The target is the peptidase S24/S26A/S26B/S26C domain-containing protein of Petrimonas mucosa: MLNNAQLLDLVRNELSEGGSVKIKARGNSMRPLIQGNRDELVLCKPNEDSFKKGSIVLARLQEEHMVAHRIAVTDGNTLVLRGDGNIAARETVKPKDVVAEVIAVVRGRKMIRKGSLCWNKYRYLWPSNPLLRRVLLKLFAGKQD

The starting design is a 72-residue minibinder: DDVISEKEEARLSRAAIEHFKKETGEDVEFKSLAVKGNNYLFGLLTDKFSNVKTAVLDSDGKFHVGPASVEA

In silico complex, binder last:
Amino acid sequence: MLNNAQLLDLVRNELSEGGSVKIKARGNSMRPLIQGNRDELVLCKPNEDSFKKGSIVLARLQEEHMVAHRIAVTDGNTLVLRGDGNIAARETVKPKDVVAEVIAVVRGRKMIRKGSLCWNKYRYLWPSNPLLRRVLLKLFAGKQD
Amino acid sequence: DDVISEKEEARLSRAAIEHFKKETGEDVEFKSLAVKGNNYLFGLLTDKFSNVKTAVLDSDGKFHVGPASVEA
Repeated sequence: MLNNAQLLDLVRNELSEGGSVKIKARGNSMRPLIQGNRDELVLCKPNEDSFKKGSIVLARLQEEHMVAHRIAVTDGNTLVLRGDGNIAARETVKPKDVVAEVIAVVRGRKMIRKGSLCWNKYRYLWPSNPLLRRVLLKLFAGKQD
Repeated sequence: DDVISEKEEARLSRAAIEHFKKETGEDVEFKSLAVKGNNYLFGLLTDKFSNVKTAVLDSDGKFHVGPASVEA
């Protein structure tokens, strides 16, 4: 398996050529929209709109640690990231730490594109309130199939 | 990490591409090679949507293939 520095370079180089990159998701911090071992993420080069609240970005947190999480809060100078499946855990990064934006989730032969109904349901309606989020995540735990 | 001759890189990359094709049936494009400990670590992309893949050639000369992944 590539280390995170090599993976970062590979992704950046491919995206700089104007392409998109598809990569397997692991973990479940972006459930229910994204589930590890089930889903692949389509990445593109970030643009100005990528840094708005609600965008899902691949960001470098520390030396070799990267996550694909949703921008929960921004003031233009800092980004607070939070996985949809996380109740309280957050990450603070700078725009320069963003490697890519996630623009689609591929699930077998299905694709959930940025801007689709399913995508926008999570972008706009997934609660930030910890209690509501906990309740909804419990409901989806029975639907992981 | 640092010192692999151009000839050796070409030989190793070709071996990784052939091995990946044999194991998965997919064509890949070589993108990177690094030395990590006693192993060679390959960064590969498939033709389909530039899917990121990996291969490792260990010190015993055995290939191990697998996908790269990100936490989400």

The site on the target includes an N-terminal helix carrying Leu7, Leu10, Glu14 and Glu17, and a strand running from Ser20 to Arg26, followed by a loop. Leu58, Met66 and Val67 add nonpolar surface. All structures here are modeled, and the effects on binding are estimates that no experiment has tested. Each mutant is made from, and compared with, the best design so far, called the incumbent. Replacements are always in the binder.

What Glu71Leu does, in the prediction, is reduce binding. It trades a carboxylate in the binder's last strand for a nonpolar side chain. Neither the start nor the mutant can be placed reliably on the target, so contacts cannot explain the result. The start remains the incumbent.

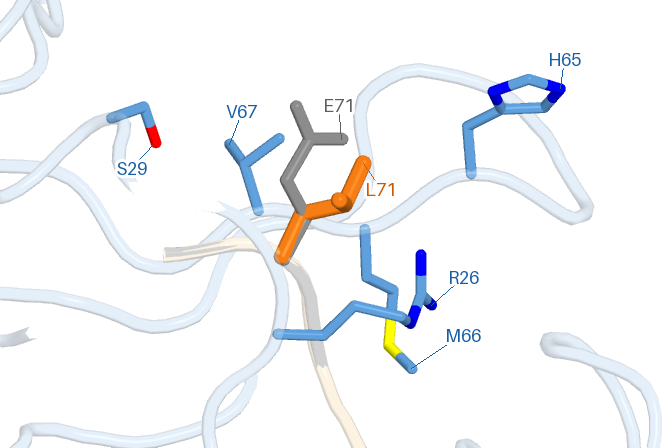
Glu71Leu near target Arg26, Ser29, Met66 and Val67, with the old side chain gray, the new one orange and target residues blue. The close-ups each come from a single predicted structure, whose polar contacts are dashed; the discussion ignores those that don't recur across predictions.

Ala72Lys is likely a setback. It puts a long, positive side chain on the binder's C-terminal residue, but the docking is still too uncertain to say what that lysine meets. Alanine stays.

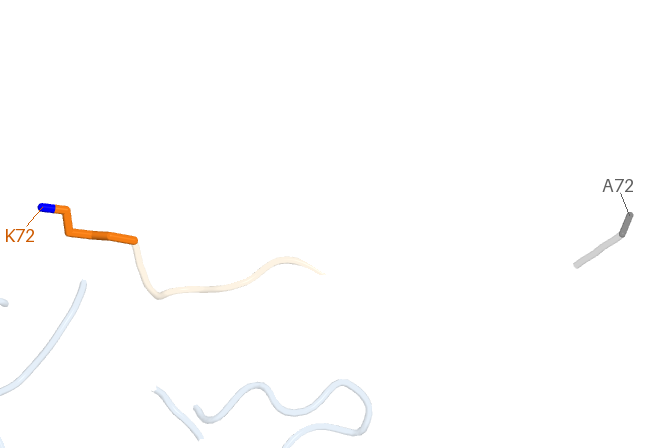
Ala72Lys, with no target residue close enough to draw.

Carrying Glu9Tyr + Pro67Gln, the binder is predicted to bind far more strongly than the incumbent. It now has a credible pose, in which its Gln67, in the fifth strand, rests against target Lys24, while its Tyr9, in the helix, makes no lasting contact. Proline lacks a backbone NH and restricts strand geometry, so removing it may help this segment pair with the target. Neither replacement is tested alone, however, so the credit belongs to the pair, and both are carried forward.

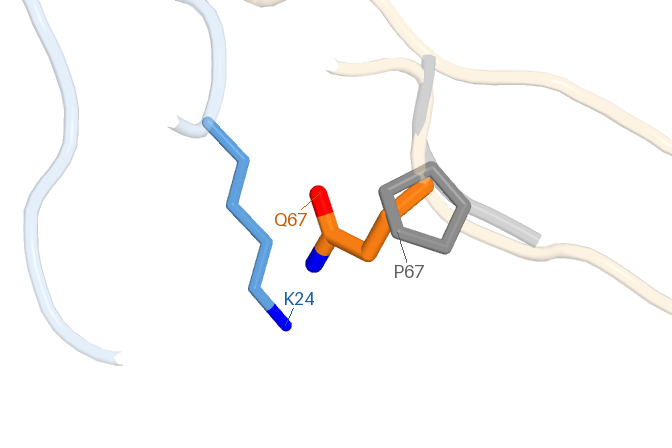
Pro67Gln beside target Lys24.

Two strand replacements, Lys53Tyr + Glu71Ser, leave predicted binding about as it is. Binder position 53 gives up a glancing contact with target Glu40, which gains a hydrogen bond from binder Gln67. Ser71 keeps the backbone hydrogen bond to target Ala68 but loses the glutamate's packing against target Val67. A flat result can mean two harmless changes or two that cancel. The incumbent stands.

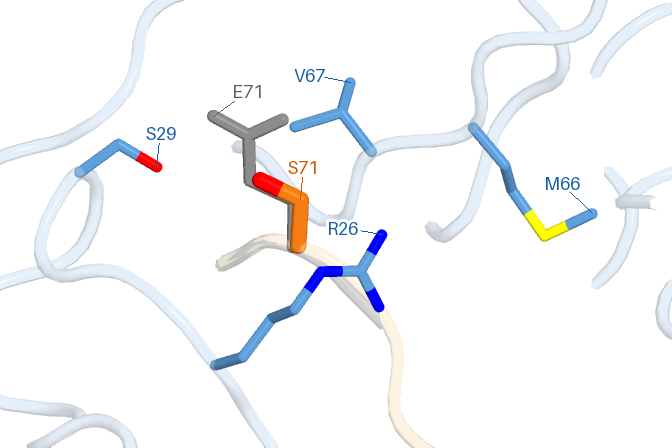
Glu71Ser with target Arg26, Ser29, Met66 and Val67.

What Leu33Ser is expected to do is reduce binding sharply. This loop leucine only grazes target Leu10, yet with serine the binder no longer has a reliable pose. So small a contact hardly explains the loss, and the leucine may instead support the binder's own shape. It is retained.

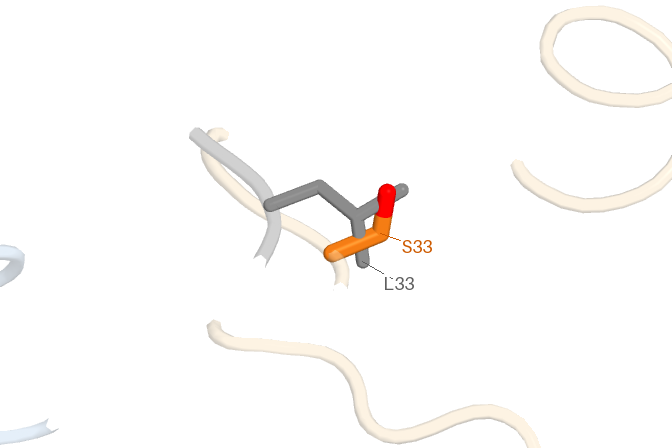
Leu33Ser laid onto the earlier design's pose, with no target residue in drawing range.

Lys53Tyr alone is likely an improvement, and it joins the incumbent. The tyrosine, in the fourth strand, makes no steady target contact. As the lysine's light touch on target Glu40 goes, binder Gln67 again hydrogen-bonds to that glutamate, although binder Phe49 leaves target Met111. The benefit therefore looks indirect. It also suggests that Glu71Ser cancelled a gain in the earlier double mutant.

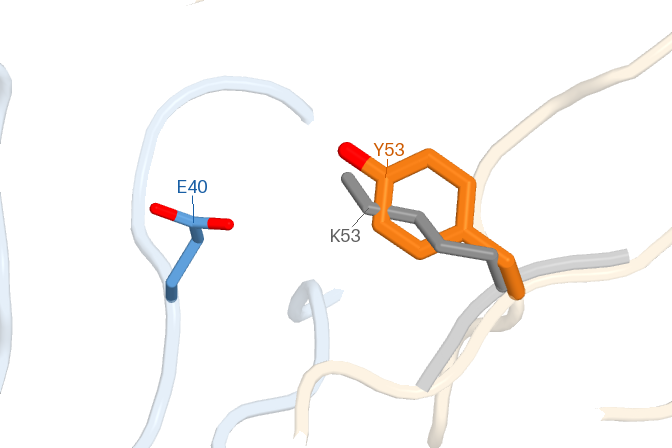
Lys53Tyr near target Glu40.

With Gly43Ala, the binder forms a stronger modeled interaction than the incumbent does. The glycine, in the third strand, just brushes target Leu10, whereas alanine packs against target Glu14. The added methyl group plausibly fills a small gap beside the helix, and it may also steady the strand, since glycine is unusually flexible. Alanine is carried forward.

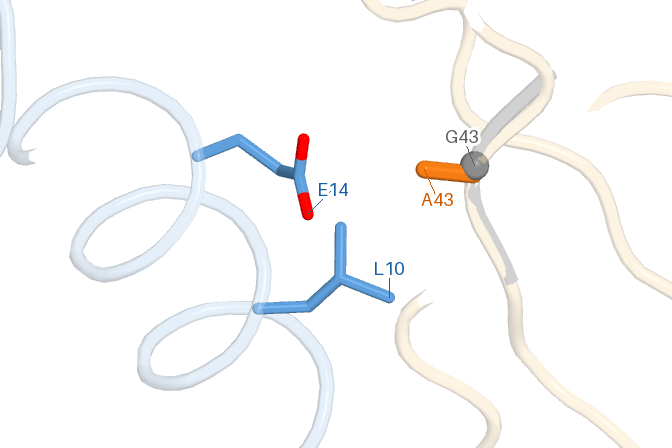
Gly43Ala with target Leu10 and Glu14.

A loop replacement, Ser32Leu, weakens predicted binding. The serine lies against target Leu10 and hydrogen-bonds to target Glu14, and leucine does neither. Binder Leu33 takes over at Leu10 and other contacts appear, but binder Asn39, Leu41 and Ala43 lose their contacts with target Met1, Gln6 and Glu14, respectively. A small hydrogen-bond donor seems to suit this spot better than nonpolar bulk, and serine stays.

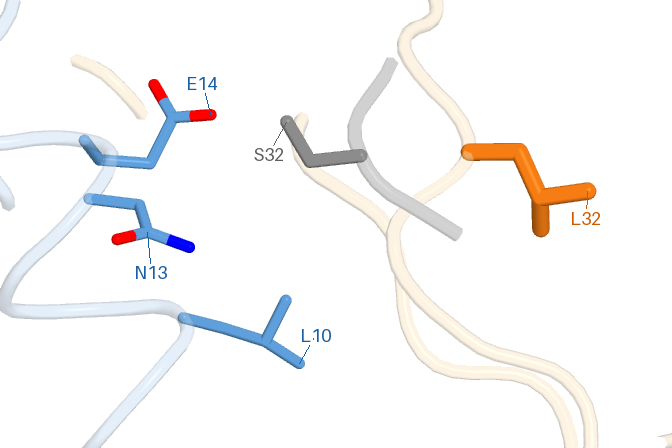
Ser32Leu with target Leu10, Asn13 and Glu14.

What Leu57Lys does, basically, is leave computed binding where it was. Neither side chain at this fourth-strand position engages the target steadily, which may be why the added charge matters little. It is not adopted.

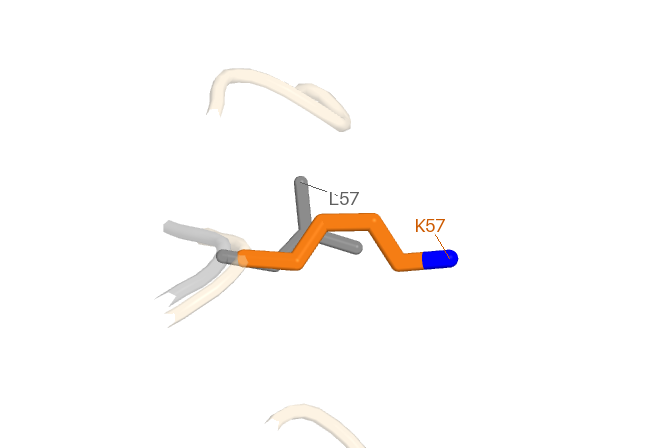
Leu57Lys, with no target residue near enough to show.

Leu33Ser + Leu57Lys is likely a step backward. In this incumbent, binder Leu33 has no lasting target contact. Its serine replacement packs against target Leu10, while binder Ser32 loses both that contact and its hydrogen bond to target Glu14. Because Leu57Lys alone is neutral, suspicion falls on Leu33Ser. Both mutants carrying it fit the idea that the leucine holds the loop in shape. The incumbent is unchanged.

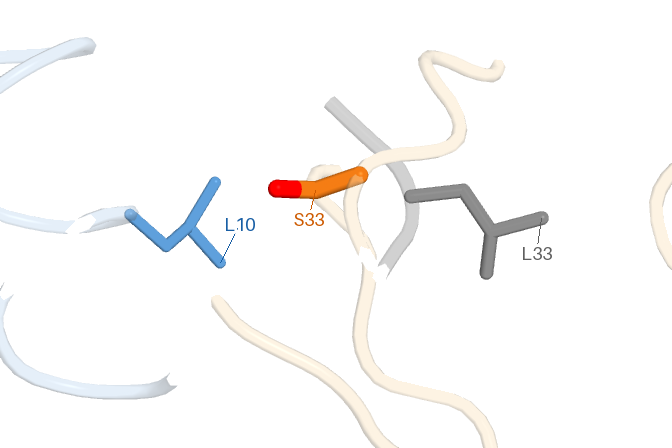
Leu33Ser beside target Leu10.

Carrying Val70Thr, the binder is predicted to hold the target far more weakly than the incumbent does. The valine, in the last strand, packs against target Ile23 and Leu58 while its backbone pairs with target Lys24 and Arg26. Threonine swaps a methyl for a hydroxyl, and of those contacts only the Arg26 pairing survives. The pose shifts, bringing hydrogen bonds to the target backbone from Arg26 to Ser29, while binder Ser32 and Asn39 lose their packing in the target's N-terminal region. New polar contacts apparently cannot make up for a lost hydrophobic anchor, and valine is kept.

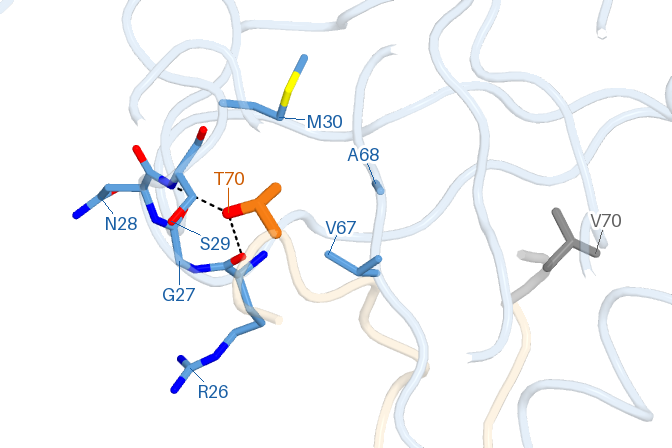
Val70Thr, with the old binder laid onto the new pose, near target Arg26 through Met30, Val67 and Ala68.

In the binder's helix, Glu8Asp leaves expected binding as it is. The side chain shortens but keeps its charge, and neither version has a steady partner on the target. The incumbent keeps glutamate.

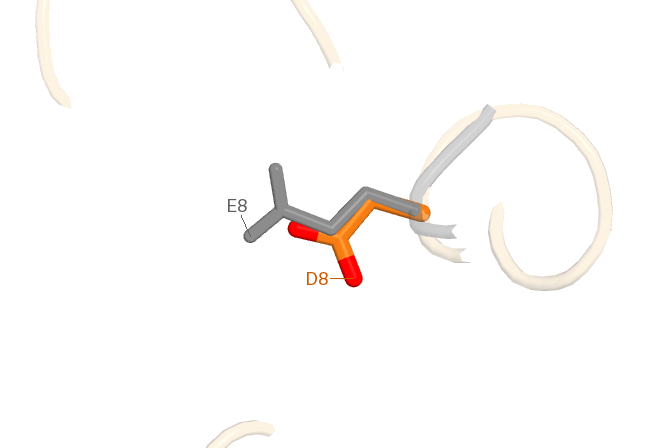
Glu8Asp, with no target residue within drawing distance.

What Leu41Ile does in the model is cut binding severely. From the third strand, the leucine reaches target Leu2, Gln6, Leu7 and Leu10, whereas isoleucine meets only target Met1. Neighboring contacts rearrange: binder Lys31 loses its salt bridge to target Glu17, and binder Ser32 lets go of target Leu10 and Glu14. The two side chains are isomers, so shape is the probable cause, with isoleucine branching too near the backbone to fit the same surface. Leucine stays.

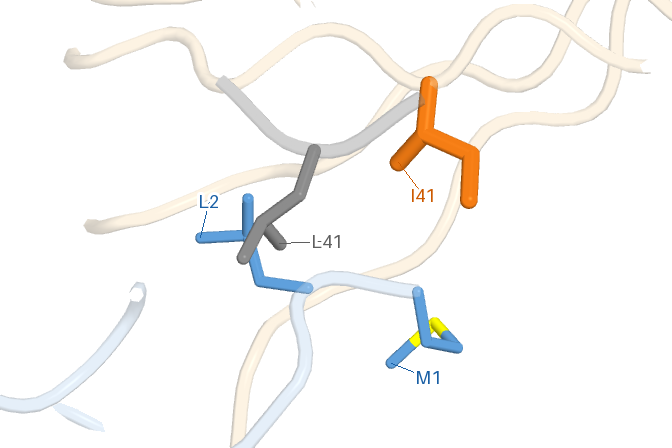
Leu41Ile, with the old binder laid onto the new pose, near target Met1 and Leu2.

Tyr40Trp is likely a large setback. This third-strand tyrosine only skims target Leu2, and tryptophan has no stable target contact. Binder Thr54 picks up Leu2, but binder Ser32 and Val52 both come away from target Leu10. The larger ring may disturb how the sheet sits against the helix, though the direct contacts explain little. The mutant is set aside.

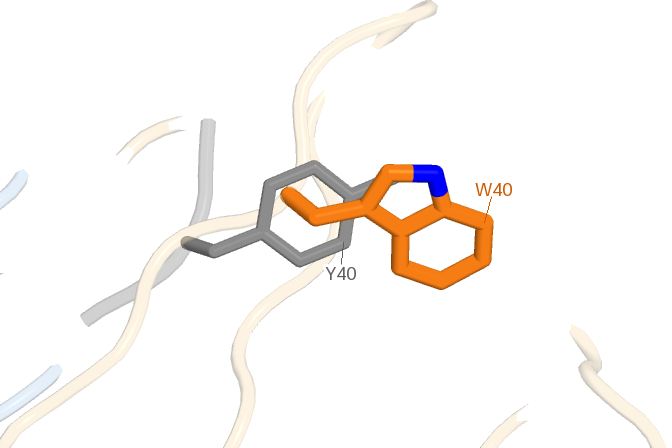
Tyr40Trp, with the old binder laid onto the new pose and no target residue close enough to draw.

With Ser50Pro, the modeled interaction is far weaker than the incumbent's. The serine, in the fourth strand, hydrogen-bonds to target Glu14 and pairs its backbone with target Ser20 and Lys22. Proline touches target Val21 and keeps the Lys22 pairing, but the bonds to Glu14 and Ser20 vanish, as one would expect of a residue with neither a hydroxyl nor a backbone NH. Binder Ser32 and Ala43 also lose packing against the target helix. Serine is retained.

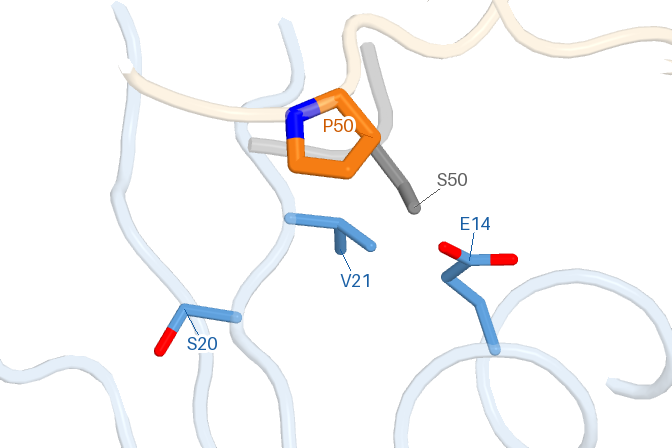
Ser50Pro with target Glu14, Ser20 and Val21.

Two nonpolar enlargements, Ala68Ile + Val70Leu, greatly weaken predicted binding. In its loop, binder Ala68 packs against target Ile23 and pairs with the backbone of target Lys24, and isoleucine gives up both to touch target Leu7. Binder Leu70 keeps the valine's contacts and adds target Met66. Elsewhere, binder Phe49 regains target Met111 and binder Ser32 slips off target Leu10. Crowding at position 68 is a plausible cause, but neither replacement is isolated, and neither is kept.

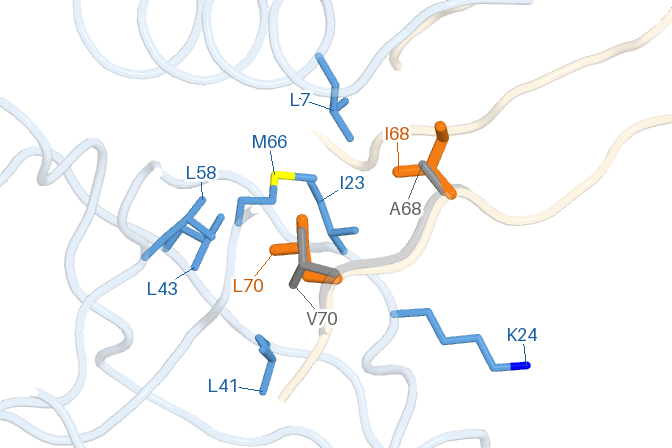
Ala68Ile + Val70Leu with target Leu7, Ile23, Lys24, Leu58 and Met66.

The best design overall carries Glu9Tyr + Gly43Ala + Lys53Tyr + Pro67Gln and is predicted to bind far better than the start: DDVISEKEYARLSRAAIEHFKKETGEDVEFKSLAVKGNNYLFALLTDKFSNVYTAVLDSDGKFHVGQASVEA

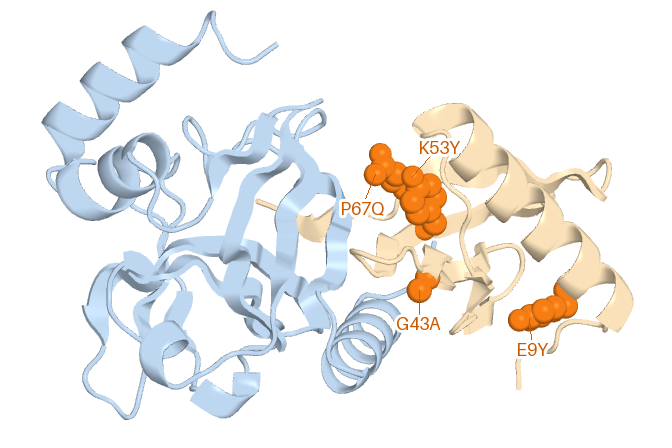
The whole final complex, with the target pale blue, the binder pale orange and side chains that differ from the start as orange spheres.

The predictions favor a binder that pairs its backbone with the target's Ser20 to Arg26 strand, here through binder positions 50, 52, 68, 70 and 72. Around that pairing, binder Val52, Ala68 and Val70 cover target Ile23 with compact nonpolar side chains. Polar partners flank them, with binder Gln67 bonding to target Glu40 and binder Glu71 forming a salt bridge with target Arg26.

Against the target helix, the models favor leucine at binder position 41 for the nonpolar patch, alanine at 43, serines at 32 and 50 for hydrogen bonds to target Glu14, and a lysine at 31 that pairs with target Glu14 and Glu17. They also prefer binder Leu33, Tyr40 and Tyr53, despite little direct contact. They argue against proline in the pairing strands, a polar side chain at 70, added bulk at 32 or 40, branching close to the backbone at 41, and enlarging 68 and 70 together.